The target was the auto-transporter adhesin head GIN domain-containing protein from Polaribacter.

Target sequence: MKSLAYFLLIVAFFASITSCQENGIVFPVKQNIEGDFEVVIDGEVFLTNDVSFTVTNQEITITAIKTETNETLILKVDDFSNASFSLEGDENVASYSIEDSASIDIWTTLNATVSRGNIQFSEINFTNNTVSGTFSFIGRNENLGSSKAFSNGSFSNVPRN

Starting minibinder: MSKKKFSKEEREKRRDYFRKLLKSIGKDFSDEEIDKLLDEVEKRAKDKPYSEQIKTLAELVNQ

Every structure and every effect on binding described here came from computation, and none was measured.

The first variant, Y17L/S24A/G26H/I54L, sent predicted binding sharply down from the parent (the best design so far, here the starting one). In binder helix 1, Tyr17 had hydrogen-bonded to the backbone of target Asp100 and Ser103, and Ser24 to target Ser95. Leu17 and Ala24 lacked the hydroxyls to do so. His26 in the following loop reached target Lys76, and Leu54 in helix 3 added target Thr63 and Thr72, but binder Lys27 lost its salt bridge to target Glu59. The missing polar contacts may have outweighed the added packing, though no swap was isolated.

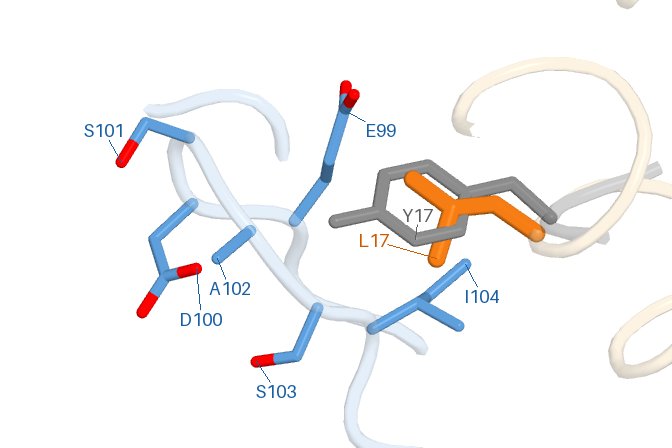
Y17L beside target Glu99, Asp100, Ser103 and Ile104, with the old side chain gray, the new one orange and target residues blue. Dashes in these pictures mark polar contacts in a single prediction; the description keeps to bonds found in a majority of the models.

K20I made the binder, by prediction, much looser than the parent. Lys20 in helix 1 had lain against target Ile104, whereas Ile20 met target Ile106 and the pose shifted. Binder Tyr17 lost its hold on target Glu99 and Asp100, and binder Lys13 left target Ser101. A long, flexible side chain probably suited this spot better than a short, branched one.

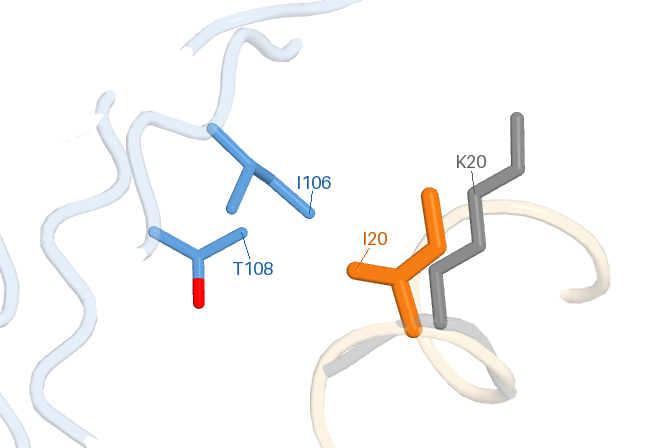
K20I near target Ile106 and Thr108, with the old binder laid onto the new pose.

With K20R, the binder was predicted to hold the target about as tightly as the parent did. Arg20 kept the packing against target Ile104 and added a hydrogen bond to its backbone, for no clear gain. Arginine shares lysine's long stem and positive tip, which may explain why it was tolerated. The parent kept Lys20.

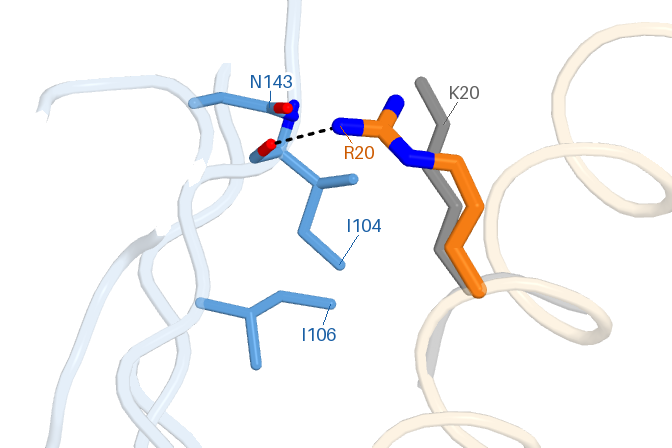
K20R with target Ile104, Ile106 and Asn143.

Checked in silico, K13T/K23F/S24M/I25W looked like a major downgrade. No reliable pose emerged, so the new contacts could not be read. All the swaps lay in helix 1, where Lys13 had touched target Ser101 and Lys23 had only grazed target Leu110. Ser24 and Ile25 had been closely engaged with the target's strands, Ile25 against Ile74, Lys76 and Val93, so the larger methionine and tryptophan were plausible sources of crowding.

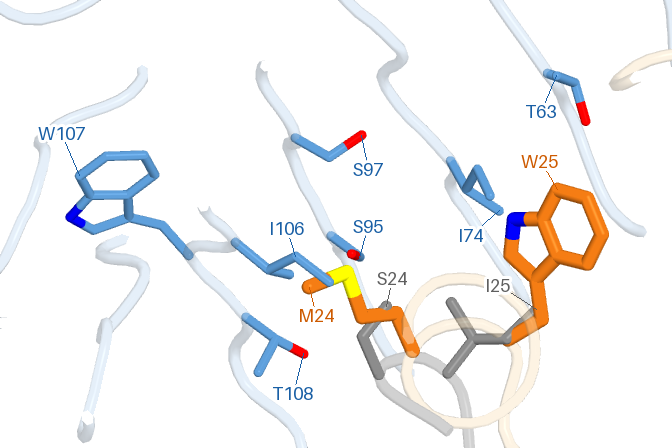
S24M and I25W near target Ile74, Ser95, Ile106 and Thr108, with the variant laid onto the parent's pose.

When L21R was made, predicted recognition of the target deteriorated badly, and the binder had no dependable placement. Leu21 in helix 1 had rested on target Ile74. Arginine presumably brought too much length, along with a charge that is costly to bury against a hydrophobic side chain.

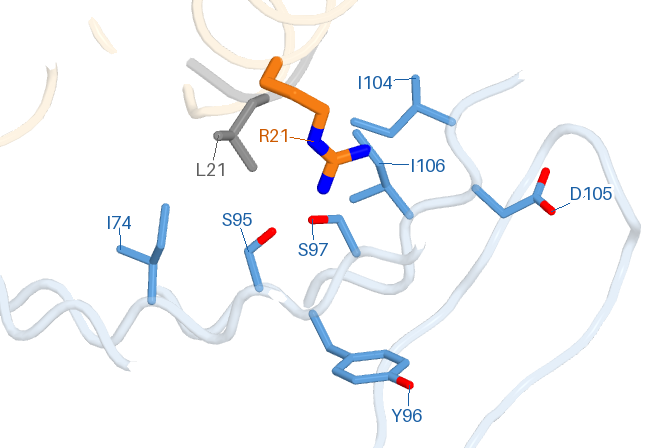
L21R near target Ile74, Ser97, Ile104 and Ile106, with the variant laid onto the parent's pose.

Here S24I lowered computed binding steeply, again leaving the pose uncertain. Binder Ser24 had fitted against target Ile106 and Thr108, hydrogen-bonding to Thr108 through its backbone and also to target Ser95. Isoleucine removed the hydroxyl and added bulk. This single swap suggested that the site needed a small side chain, a polar one, or both.

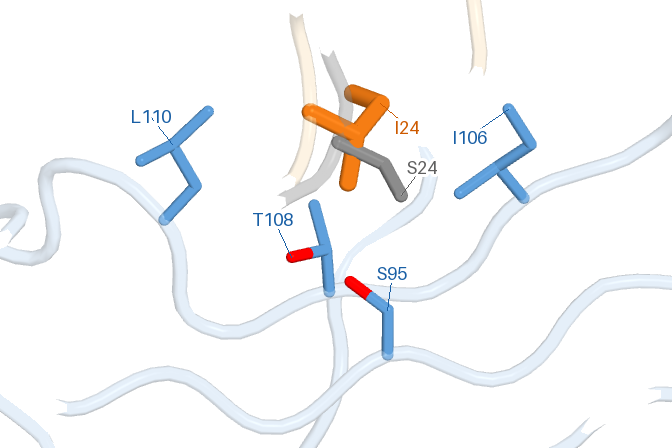
S24I with target Ser95, Ile106, Thr108 and Leu110.

What happened to predicted binding with S24H/Y50R/I54Y was that it fell a long way. The complex could not be modelled with confidence. In helix 3 of the parent, Tyr50 had leaned on target Glu99 and Ile54 on target Ile65. A ring at binder position 24 fitted the suspicion that space there was tight, but the helix 3 swaps could also have contributed.

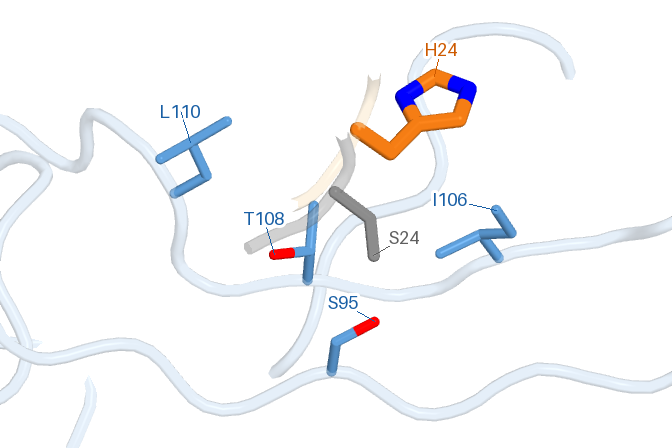
S24H near target Ser95, Ile106 and Thr108, with the variant laid onto the parent's pose.

K20F/I25W/Y50F/A58E likely made a far looser binder than the parent, according to a prediction that settled on no trustworthy pose. Aromatic rings replaced binder Lys20 and Ile25, and Tyr50 lost its hydroxyl. Ala58 in helix 3, which had only brushed target Thr54 and Thr63, became larger and charged. Trp25 had now appeared in two poorly predicted variants, though never alone.

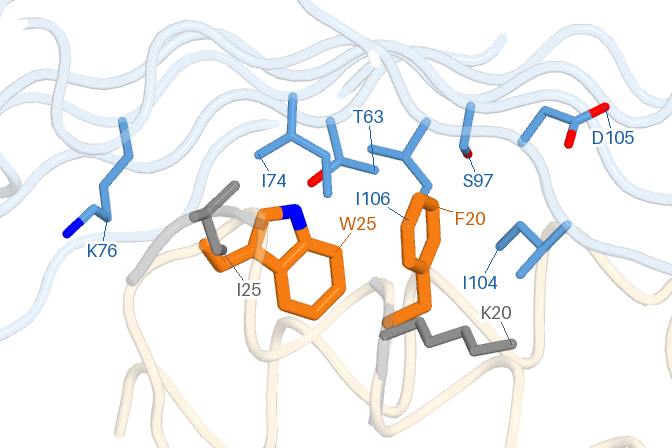
I25W and K20F near target Ile74, Lys76, Ile104 and Ile106, with the variant laid onto the parent's pose.

As for K23R/S24Q/Y50R/K55S, it was predicted to bind much more loosely, and its position on the target was unresolved. Ser55 in helix 3 could not reproduce the salt bridge from binder Lys55 to target Asp50. Gln24 was polar but much longer than serine, so if it was responsible, polarity alone was not enough beside target Ser95.

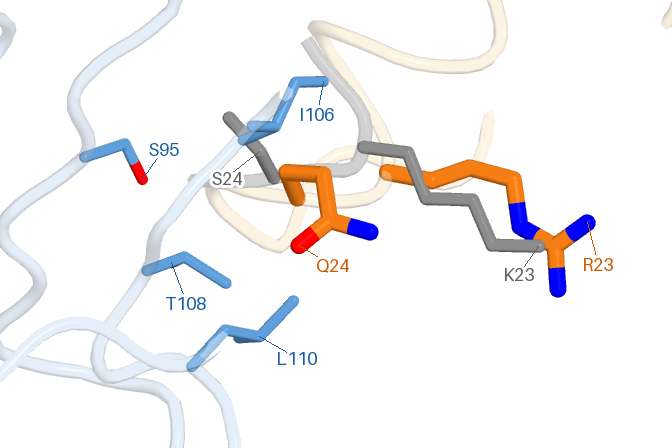
S24Q and K23R with target Ser95, Ile106, Thr108 and Leu110.

Run in silico, S51P looked like an upgrade. Ser51, near the start of helix 3, had hydrogen-bonded to target Asp50 and Thr67. Pro51 gave up those bonds and nestled against target Ile65, Thr67 and Asn70. Binder Pro49 and Glu52 also came into contact, while binder Ile54 moved from target Ile65 to Thr72. Proline is well suited to a helix's first turn, and its rigid ring may have seated this end more snugly. This variant became the parent.

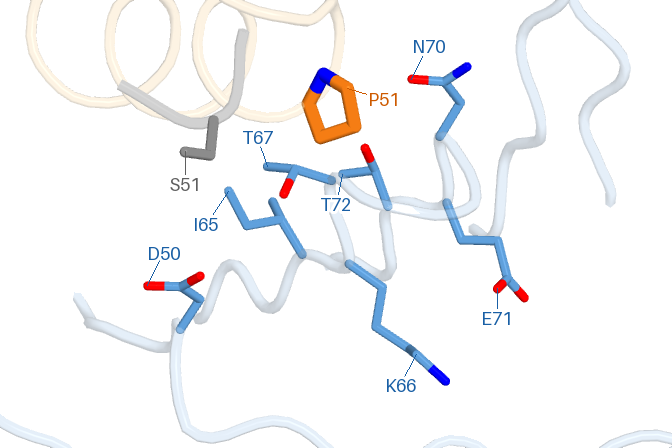
S51P with target Asp50, Ile65, Thr67 and Asn70.

Once Y17H/Y50F/I54V was introduced, predicted recognition improved. Binder His17 kept tyrosine's packing on target Glu99, Ser103 and Ile104, and traded the bonds to the target backbone for a hydrogen bond to Glu99. Binder Phe50 still met target Glu99 and Ile104, and Val54 still met target Thr72. Histidine's polar ring was a sensible partner for a carboxylate, but its share of the gain could not be separated. All three swaps were carried forward.

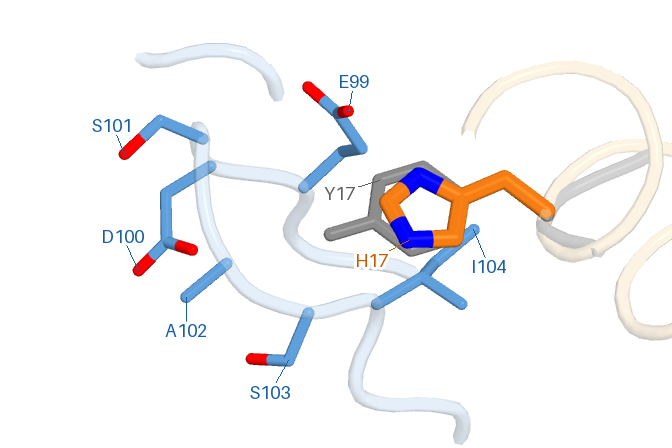
Y17H with target Glu99, Asp100, Ser103 and Ile104.

K13I/L21F/P49E/E59K greatly lowered modelled binding. The binder adopted a different pose, with its Phe21 against target Phe13, Thr72, Ile74 and Ser97. Binder Ile13 lost the salt bridge to target Glu99 and the bond to the Ser101 backbone that Lys13 made in the parent. Binder Glu49, in the loop before helix 3, and Lys59 within that helix no longer held target Thr67 and Asn161, respectively. The large ring at position 21 may have forced the move, although the other swaps could not be excluded.

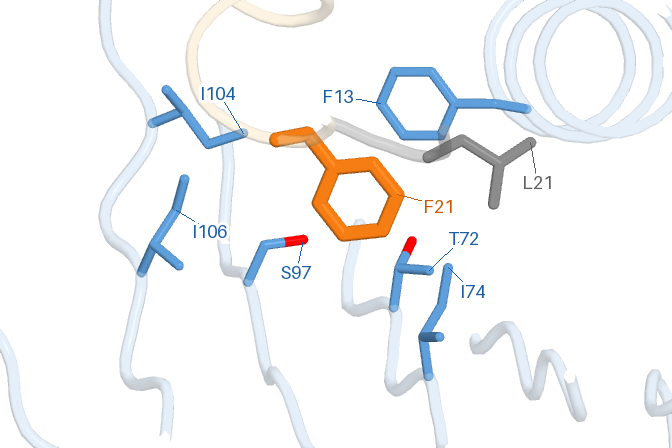
L21F near target Phe13, Thr72, Ile74 and Ser97, with the old binder laid onto the new pose.

With L21V/L38V/A58V/E59K, predicted binding went up. Binder Val21 only skimmed target Ile74 and its neighbors, while Val58 reached target Thr61, to which binder Asn62 gained a hydrogen bond. Binder Lys59 stayed against target Asn161 without glutamate's hydrogen bond, and Val38 in helix 2 had no lasting contact with the target. Less bulk at 21 and a little more at 58 may have let the helices settle better, but none of the swaps was tested alone. The whole set passed into the new parent.

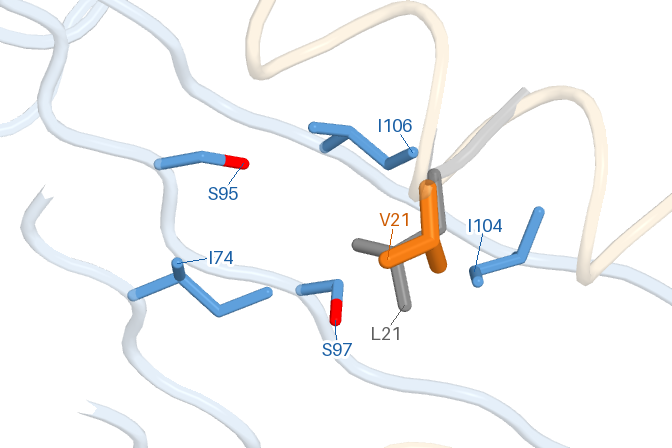
L21V with target Ile74, Ser97, Ile104 and Ile106.

K13Q/P51I/K59F was expected to make the binder looser than the parent. Binder Gln13 kept the bond to the target Ser101 backbone but could not form a salt bridge to target Glu99, and binder Arg14 lost its bridge there too. Binder Ile51 retained target Ile65 and Asn70 while losing Thr67 and Glu71, and Phe59 still touched target Asn161. Weaker charge pairing and the loss of proline's fit were both plausible causes.

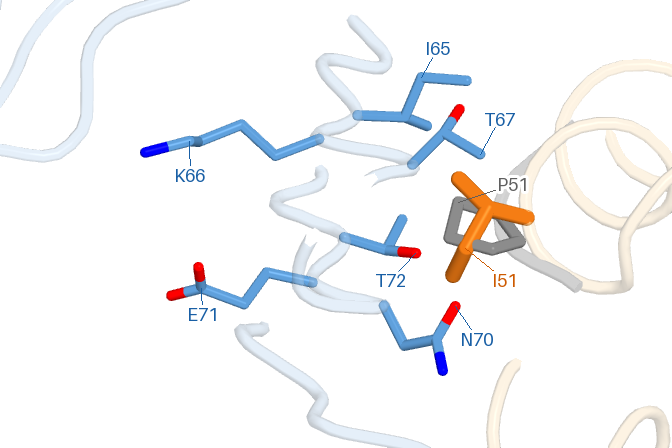
P51I with target Ile65, Thr67, Asn70 and Glu71.

In the case of R14K/K59Y/N62S, the modelled binder held the target much as the parent did. Binder Lys14 and Lys13 were left without salt bridges to target Glu99, and Tyr59 remained on target Asn161. Near the end of helix 3, Ser62 kept the hydrogen bond to target Thr54 but lost Thr56 and Thr61. The contacts did not explain why these losses cost so little, though the result argued against the Glu99 bridges being essential. The parent stayed.

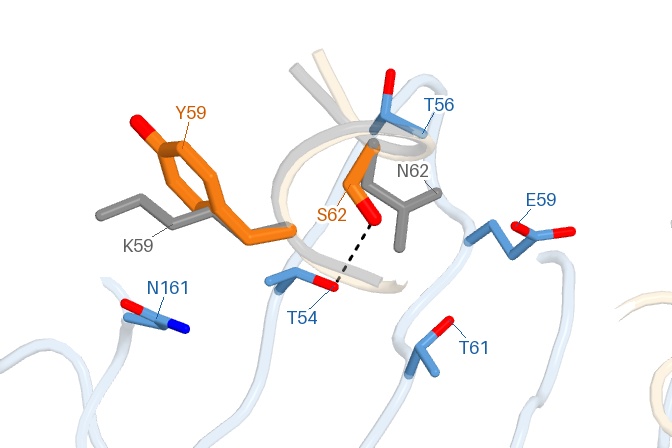
N62S and K59Y with target Thr54, Thr56, Thr61 and Asn161.

Assessed in silico, R14L/K23R/S24T/P51N looked like a downgrade. Binder Leu14 lost the bridge to target Glu99, and Arg23 remained at the fringe by target Leu110. Binder Thr24, small and still bearing a hydroxyl, preserved serine's contacts. Binder Asn51 hydrogen-bonded to the backbone of target Lys66 and Glu71 but lost the packing on Thr67. Both variants that replaced Pro51 had fared worse, which pointed to the proline without proving its role.

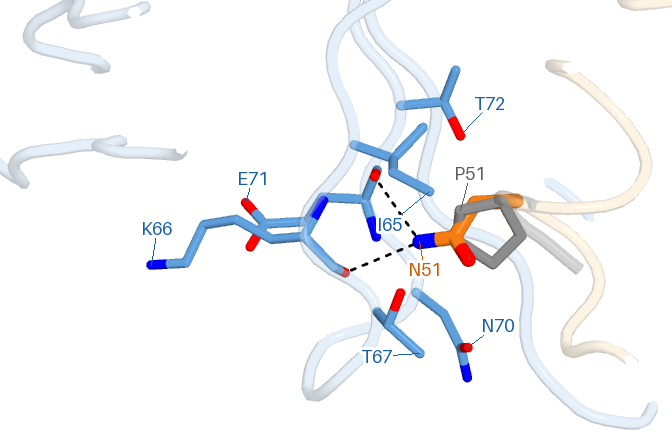
P51N with target Ile65, Lys66, Asn70 and Glu71.

When I25V was made, predicted recognition continued essentially unaltered. Binder Val25 kept the packing on target Ile74 and Lys76 and the backbone hydrogen bond to Lys76, and it also touched target Val93. Either branched hydrophobic residue seemed to fill this patch adequately, and Ile25 was retained.

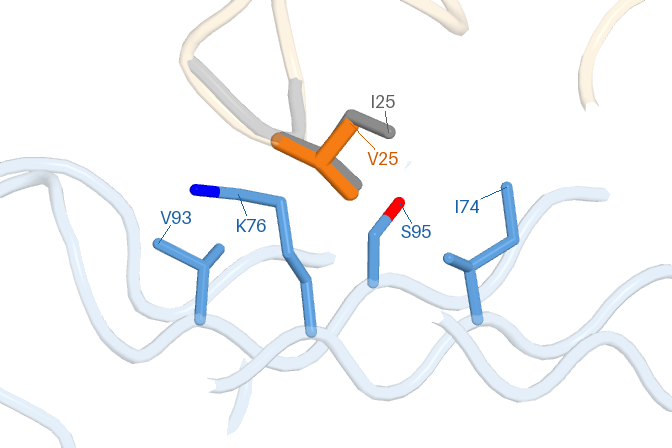
I25V with target Ile74, Lys76 and Val93.

Here V21Y cut computed binding heavily. Binder Tyr21 pressed on target Thr72, Ile74 and Ser97, where valine had made only light contact, and binder Ile25 lost its packing on target Lys76. Together with the arginine and phenylalanine variants, this suggested that a large residue at 21 disturbed the seating of helix 1, even when it touched more of the target.

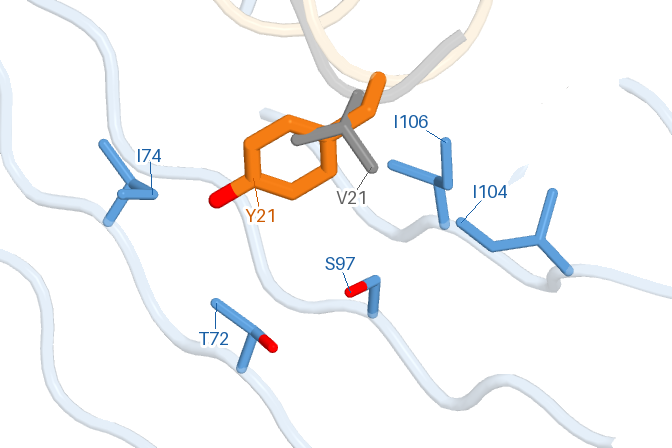
V21Y with target Thr72, Ile74, Ser97 and Ile104.

With F50R, predicted binding stayed roughly where it was. Binder Arg50 left target Ile104, lay along target Glu99, Asp100 and Ser101, and formed a salt bridge to Glu99. Binder Lys13 lost its own bridge to that residue and binder Lys20 came off target Ile104, so gains and losses may have cancelled. The swap was not kept, but its tolerance hinted that Arg50 had not been the main trouble in the earlier variants containing it.

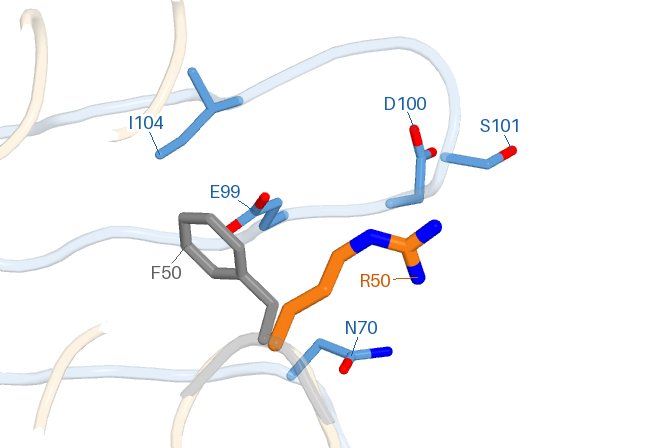
F50R with target Glu99, Asp100, Ser101 and Ile104.

The best design overall was the last parent, Y17H/L21V/L38V/Y50F/S51P/I54V/A58V/E59K relative to the start. It had a confidently modelled interface and was predicted to bind far better than the starting minibinder.

Final sequence: MSKKKFSKEEREKRRDHFRKVLKSIGKDFSDEEIDKLVDEVEKRAKDKPFPEQVKTLVKLVNQ

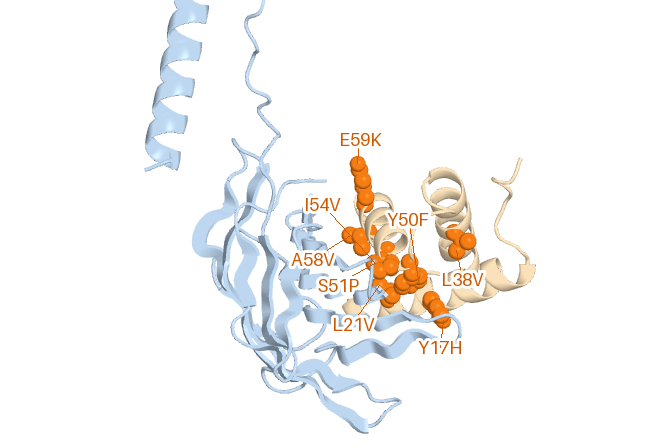
The whole final complex, with the target pale blue, the binder pale orange and the side chains that differ from the start as orange spheres.

The predictions favored a binder that laid helices 1 and 3 across the target's strands with compact side chains at the closest points. In helix 1, that meant a small aliphatic residue at 21 facing target Ile74, serine at 24 by target Ser95 and Thr108, and isoleucine or valine at 25 against target Ile74 and Lys76. Position 20 suited lysine or arginine over target Ile104. The best design also carried histidine at 17, bonded to target Glu99, and basic residues at 13 and 14, whose salt bridges to Glu99 appeared dispensable.

In helix 3, the clearest preference was proline at 51, against target Ile65, Thr67 and Asn70. Position 50 accepted phenylalanine or arginine. Valines at 54 and 58, facing target Thr72 and Thr61, arrived only in favorable combinations, and a polar residue at 62 kept a hydrogen bond to target Thr54. The predictions disfavored large or charged residues at 21, bulky ones at 24, isoleucine at 20 and, less certainly, tryptophan at 25. Extra contacts were no guarantee of better predicted binding, particularly when they disturbed the rest of the interface.